The binder, a nanobody, covered a surface of an S100 protein formed by helices and adjoining loops, where nonpolar side chains lay among a few polar and charged ones. All structures and changes in binding described here were calculated, and none was measured.

Target sequence: MTSPLEKALDAMVSTFHKYSGKEGDKFKLNKSELKELLTRELPSFLGKKTDEAALQKLMSNLDNNKDNEVDFQEYSVFLACIAMMCNDFFEGFPDKQPRKK

Starting nanobody: QVKLQESGGGLVQPGESLTLSCAVSVRIGDIALLGWYRQAPGKQREMVASIFSDVIPLYLDSVKGRFTVSRDNTKNTVKLQMNSLKPEDTAIYYCNAIRLEGPRITRYWGQGTQVTVSS

Residues were numbered sequentially along each chain, not by an antibody scheme. Each mutant was compared with the parent sequence, meaning the best design up to that point.

R107I replaced a CDR3 arginine that formed a salt bridge with target Asp88 and lay against target Phe93. The mutant came out behind in the prediction and could not be placed reliably on the target. Isoleucine cannot pair with a carboxylate, so loss of the salt bridge was the likely cause.

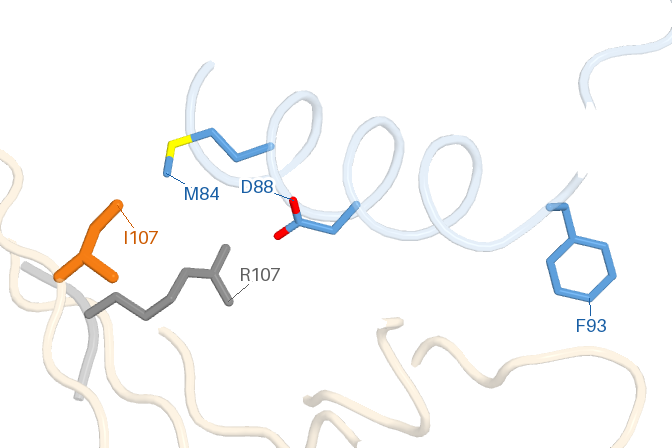
R107I is shown near target Met84, Asp88 and Phe93, with the old side chain in gray, the new one in orange and target residues in blue. Dashes in these pictures mark polar contacts in a single prediction; the text counts only contacts that most of the models share.

G29D, D30Y, A32L and Y59N were made together. In CDR1, Ala32 rested on target Asn61, which Gly29 and Asp30 only grazed, while Tyr59 in CDR2 brushed target Phe89. The calculation disfavored the set and gave no dependable pose. Three larger side chains may have crowded the loop near Asn61, although no single substitution could be blamed.

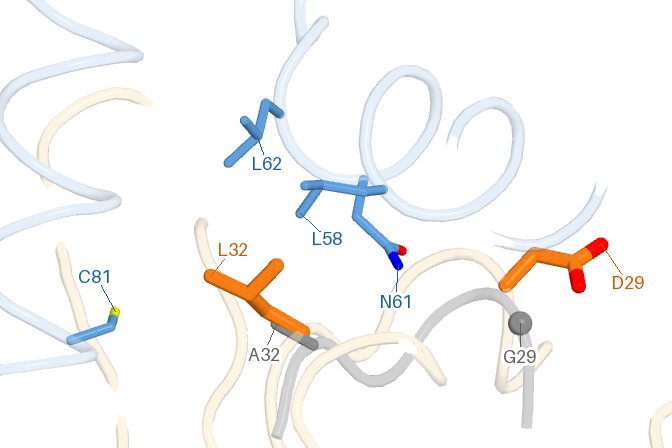
A32L and G29D are shown with target Leu58, Asn61, Leu62 and Cys81.

V55L and L58I altered two CDR2 residues. Val55 shared a backbone hydrogen bond with target Gly47 and touched target Ala54 and Leu58, while the binder's own Leu58 lay on target Met85 and Phe89. The pair was predicted to impair binding, and its placement was uncertain. Both substitutions preserved nonpolar character, suggesting that size or branching mattered at one or both sites.

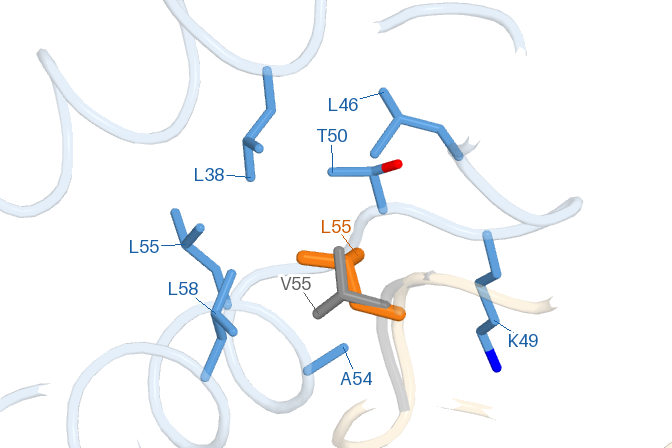
V55L is shown among target Leu38, Leu46, Thr50, Ala54, Leu55 and Leu58.

S50W, V55Q, L58E and I105W changed the same two positions, along with binder Ser50, at the edge of target Met85, and binder Ile105, which sat on target Met84. This mutant fell behind in the prediction, with no reliable structure for the complex. Burying polar groups against nonpolar surface could have been costly, as could accommodating two tryptophans.

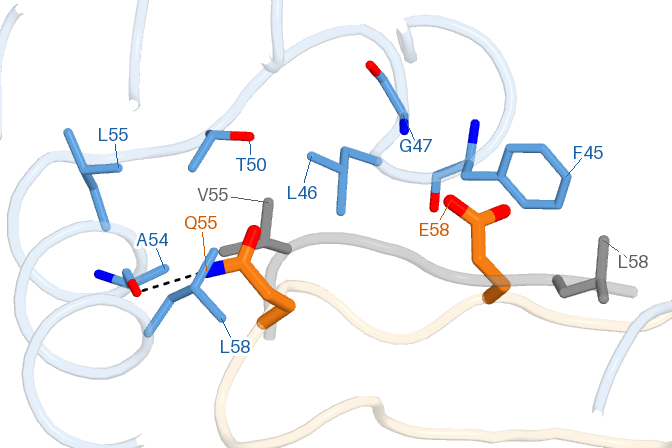
V55Q and L58E are shown with target Phe45, Gly47, Ala54 and Leu58.

A32P, I51T, F52Y and P57E spanned CDR1 and CDR2. Binder Ala32 touched target Asn61, Ile51 had no steady partner, and Pro57 rested on target Gly47. Binder Phe52 occupied a pocket lined by target Leu58, Leu62, Phe78, Cys81 and Met85. The combination was predicted to improve binding and became the parent sequence.

Pro32 and Tyr52 retained their predecessors' contacts, Thr51 grazed target Met85, and Glu57 added a backbone hydrogen bond to target Phe45. Binder Leu33 reached target Cys81, and binder Leu58 reached target Phe45 and Cys86. However, binder Asp54 lost its salt bridge to target Lys57, and binder Leu100 eased away from target Val77. Proline lacks a backbone NH, so replacing Pro57 plausibly allowed the new hydrogen bond, but its contribution was not isolated.

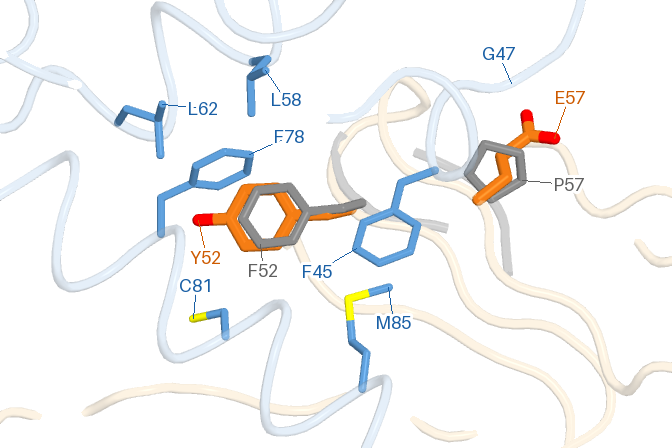
F52Y and P57E are shown with target Phe45, Gly47, Leu58, Leu62, Phe78, Cys81 and Met85.

S53G and D54T modified neighbors in CDR2. Ser53 touched target Lys57 and Leu58 and hydrogen-bonded to target Asn61, whereas Asp54 only skimmed target Thr50 and Ala54. The mutant was disfavored by the calculation. Gly53 kept just a faint contact with Asn61, Thr54 engaged little, and binder Val55 lost its contact with target Thr50. Removing the serine side chain probably gave up useful interactions and may have loosened the loop.

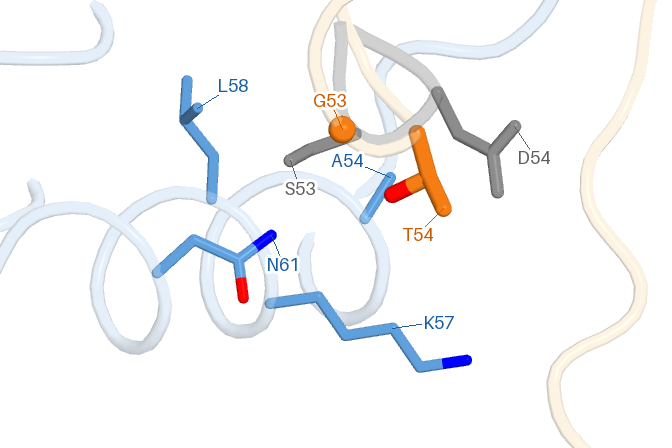
S53G and D54T are shown with target Ala54, Lys57, Leu58 and Asn61.

Y59W enlarged a CDR2 aromatic residue that had only marginal contact with target Phe89. It came out ahead in the prediction and was carried forward. Trp59 itself still scarcely reached Phe89. Elsewhere, binder Ser50 settled on target Met85 and the salt bridge from binder Asp54 to target Lys57 returned, while binder Met47, Val55 and Ile56 lost contacts with target Asp88, Thr50 and Met85, respectively. The benefit may have been indirect, since the tryptophan's own contacts did not explain it.

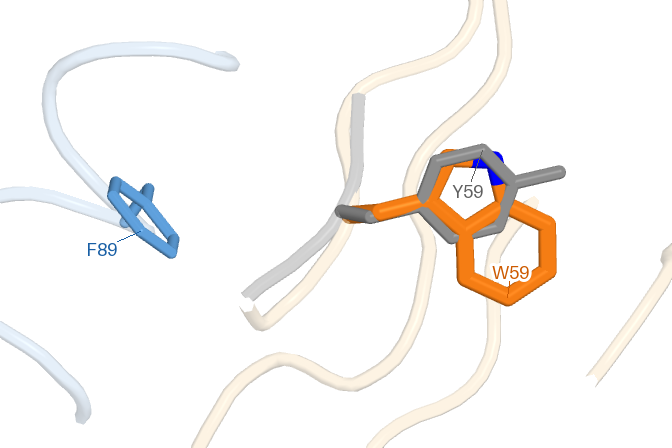
Y59W is shown beside target Phe89.

S53L, V55G, I56T and L100Y were combined. Binder Ser53 and Val55 both touched target Leu58, binder Ile56 lay against target Phe45 and Phe78, and binder Leu100 grazed target Val77 and Cys81. The calculation strongly disfavored this mutant, and no trustworthy pose emerged. Stripping nonpolar bulk from positions 55 and 56 was a plausible cause, though the other two substitutions could have contributed.

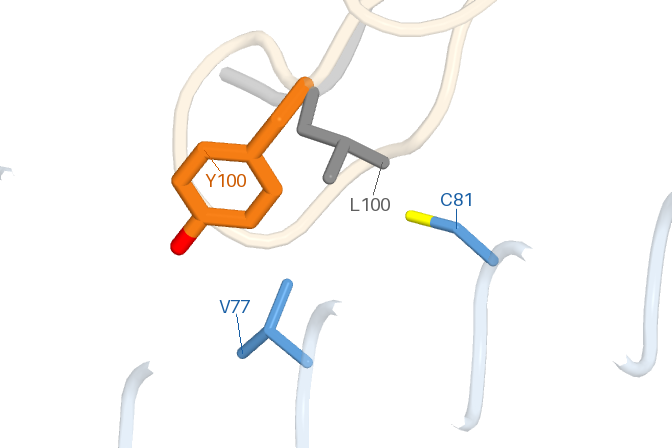
L100Y is shown laid onto the parent's pose, with target Val77 and Cys81.

L100M changed only the CDR3 leucine at the fringe of target Val77 and Cys81. Predicted binding was essentially unchanged, and the parent sequence was retained. Met100 made fuller contact with Cys81, but this apparently added little, perhaps because ordering a flexible side chain has its own cost.

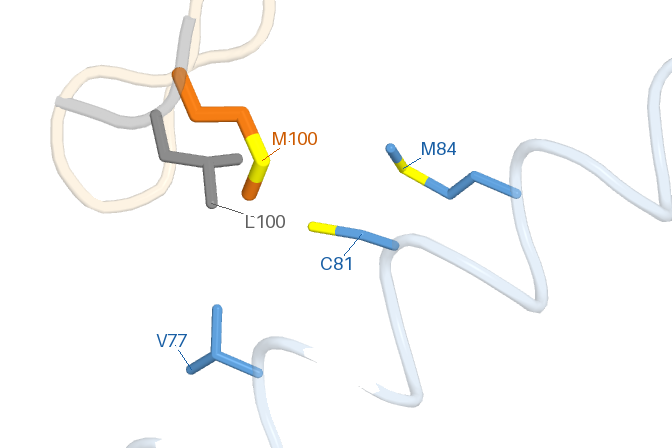
L100M is shown with target Val77, Cys81 and Met84.

I31L and I98V were joined with two reversions, T51I and W59Y. Binder Ile31 had no steady target contact, and binder Thr51, Trp59 and Ile98 only brushed target Met85, Phe89 and Met84, respectively. The mutant came out far behind in the prediction. Val98 no longer reached the target. Binder Leu33 and Ser50 lost contacts with target Cys81 and Met85, respectively, while binder Met47 and Ile56 regained theirs with target Asp88 and Met85. Undoing Y59W probably contributed, but these modest shifts did not account for so large a decline.

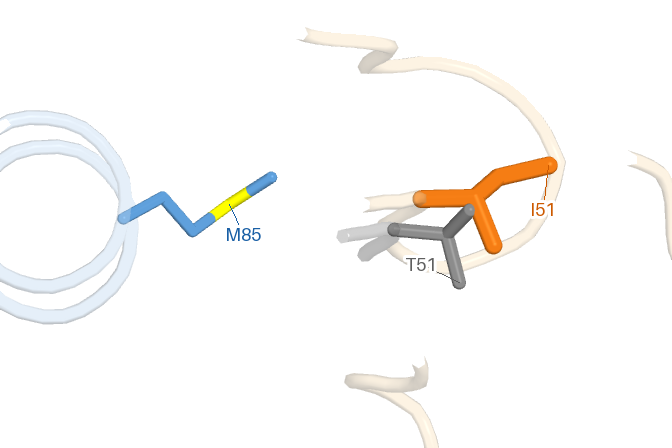
T51I is shown beside target Met85.

L33I, I56L, E57V and I105L involved all three CDRs. Leu33 lay on target Cys81 and Met85, Ile56 on target Phe45 and Phe78, and Ile105 on target Met84. Glu57 touched target Gly47 besides making its backbone bond. The substitutions were predicted to impair binding. Yet Leu56 added target Leu46 and Ile82, Leu105 added target Cys81, and binder Tyr52 also reached Ile82. Val57 kept the backbone bond but lost Gly47, and binder Pro32 parted from target Asn61. These losses, or a poorer fit of the reshaped side chains, may have outweighed the added contacts.

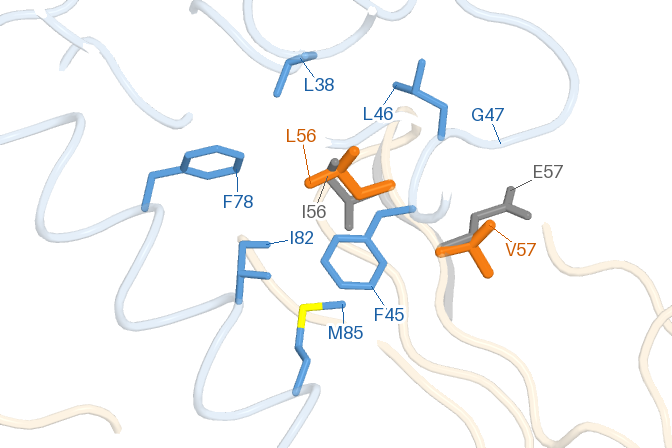
I56L and E57V are shown with target Phe45, Leu46, Gly47, Phe78 and Ile82.

Y52A removed the binder ring seated among target Leu58, Leu62, Phe78, Cys81 and Met85. This single substitution was predicted to impair binding severely. Ala52 retained only a slight contact with Phe78. Binder Asp54 lost its salt bridge and binder Arg107 its contact with target Phe93, although binder Leu100 gained one with target Val77. A methyl group most likely left the hydrophobic pocket unfilled.

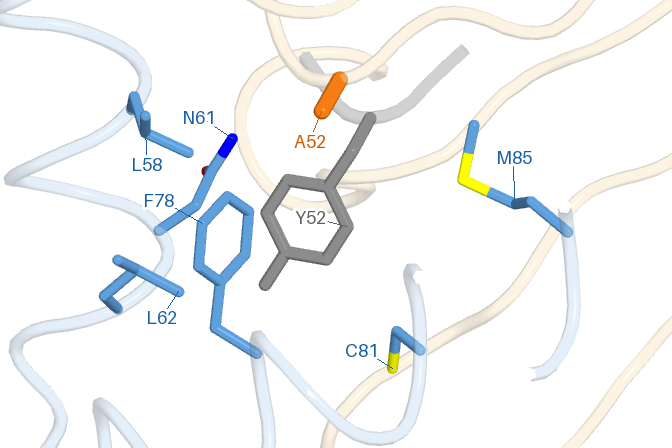
Y52A is shown with target Leu58, Asn61, Leu62, Phe78, Cys81 and Met85.

L100I moved the branch point of the binder leucine bordering target Val77 and Cys81. The mutant came out level in the prediction and was not adopted. Ile100 lightly touched target Cys81 and Met84, and binder Met47 regained target Asp88. Together with L100M, this suggested a site tolerant of similarly sized nonpolar residues.

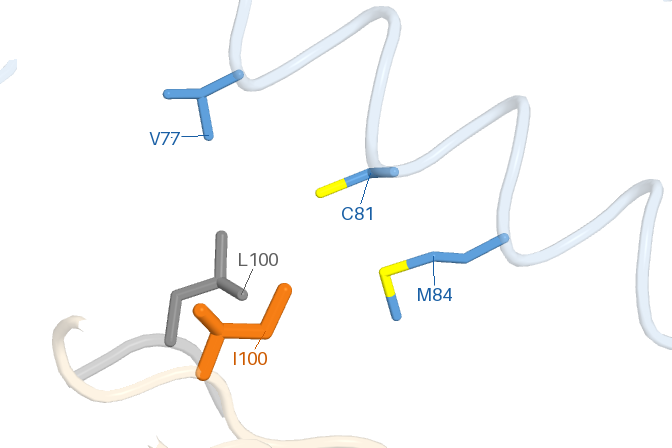
L100I is shown with target Val77, Cys81 and Met84.

E57W and W59F replaced the binder glutamate adjoining target Phe45 and Gly47 and the tryptophan near target Phe89. The calculation showed no clear preference, so the parent sequence stood. Trp57 kept the backbone bond to Phe45, and Phe59 remained peripheral. Binder Val55 lost its backbone bond to Gly47, binder Ile56 replaced Ser50 against target Met85, and binder Met47 met target Asp88. The Phe45 bond had thus formed with glutamate, valine and tryptophan, as expected of a main-chain interaction.

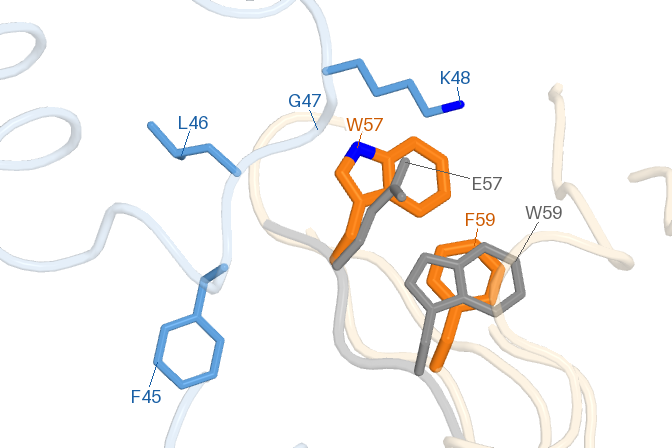
E57W and W59F are shown with target Phe45, Leu46, Gly47 and Lys48.

L33Y, Y52N, D54N and L58M were introduced together. In the binder, Leu33 touched target Cys81 and Met85, Tyr52 filled its pocket, Asp54 paired with target Lys57, and Leu58 lay on target Phe45, Met85 and Cys86. The mutant was heavily disfavored by the calculation, which could not settle on a binding geometry. Placing a small polar residue in the pocket was a likely cause, given the result for Y52A, but the four effects could not be separated.

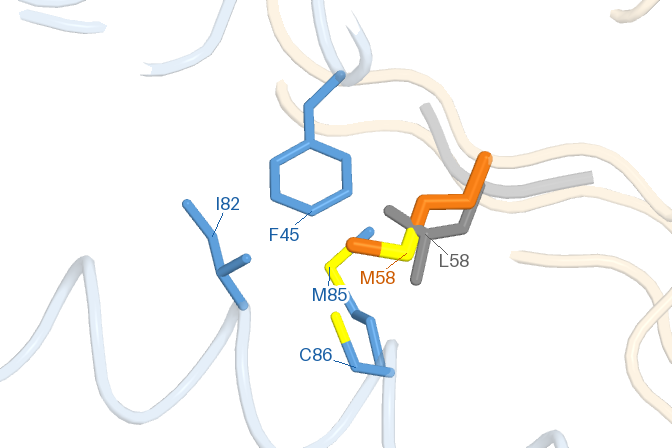
L58M is shown with target Phe45, Ile82, Met85 and Cys86.

G29D and S53L paired two substitutions previously tried in separate sets. Binder Gly29 hydrogen-bonded through its backbone to target Asn61, and binder Ser53 rested on target Leu58. The calculation favored the pair, and both were kept. Asp29 formed a salt bridge with target Lys57, taking over from binder Asp54, and Leu53 spread across target Lys57, Leu58 and Asn61. Binder Tyr52 gained a hydrogen bond to Asn61, and binder Val55 regained target Thr50. The new charge pairing and broader nonpolar cover probably helped, and the earlier setbacks may have reflected the accompanying substitutions.

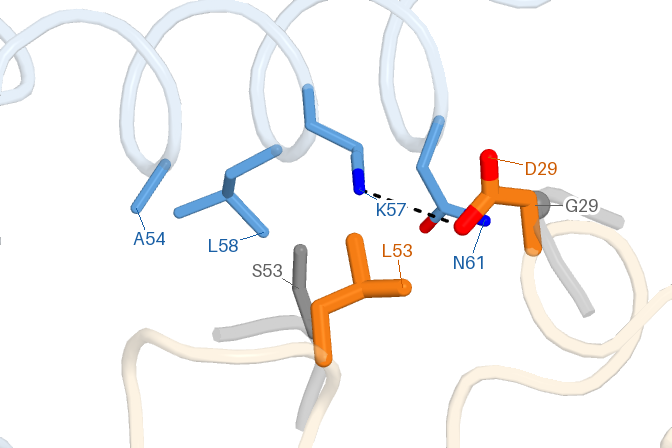
S53L and G29D are shown with target Ala54, Lys57, Leu58 and Asn61.

This mutant was the best design overall and came out far ahead of the starting nanobody in the prediction, with a confidently modelled interface. It carried G29D, A32P, I51T, F52Y, S53L, P57E and Y59W.

Final sequence: QVKLQESGGGLVQPGESLTLSCAVSVRIDDIPLLGWYRQAPGKQREMVASTYLDVIELWLDSVKGRFTVSRDNTKNTVKLQMNSLKPEDTAIYYCNAIRLEGPRITRYWGQGTQVTVSS

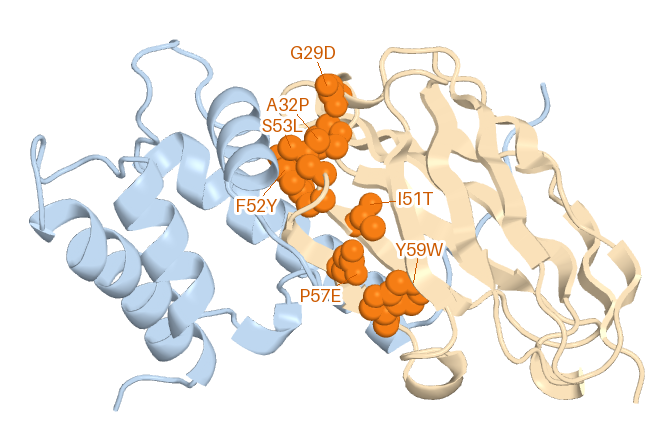
The whole final complex is shown with the target in pale blue, the binder in pale orange and the side chains that differ from the start as orange spheres.

On this target, the predictions favored a hydrophobic CDR2 built around an aromatic ring at binder position 52, in the pocket between target Leu58, Leu62, Phe78, Cys81 and Met85. Around it they favored aliphatic binder residues, namely Leu33, Leu53, Val55, Ile56 and Leu58, with Ile105 covering target Met84. Backbone hydrogen bonds from binder positions 55 and 57 secured target Gly47 and Phe45, the latter only once Pro57 had been replaced. Complementary charges flanked this core, with binder Asp29 facing target Lys57 and binder Arg107 facing target Asp88. Tryptophan was preferred to tyrosine at binder position 59, while position 100 accepted leucine, methionine or isoleucine. The clearest changes to avoid were shrinking residue 52 and removing the charge at 107. Combined substitutions also argued against glycine at 53, against small or polar residues at 55, 56 and 58, and against assuming that one aliphatic side chain could stand in for another in the core.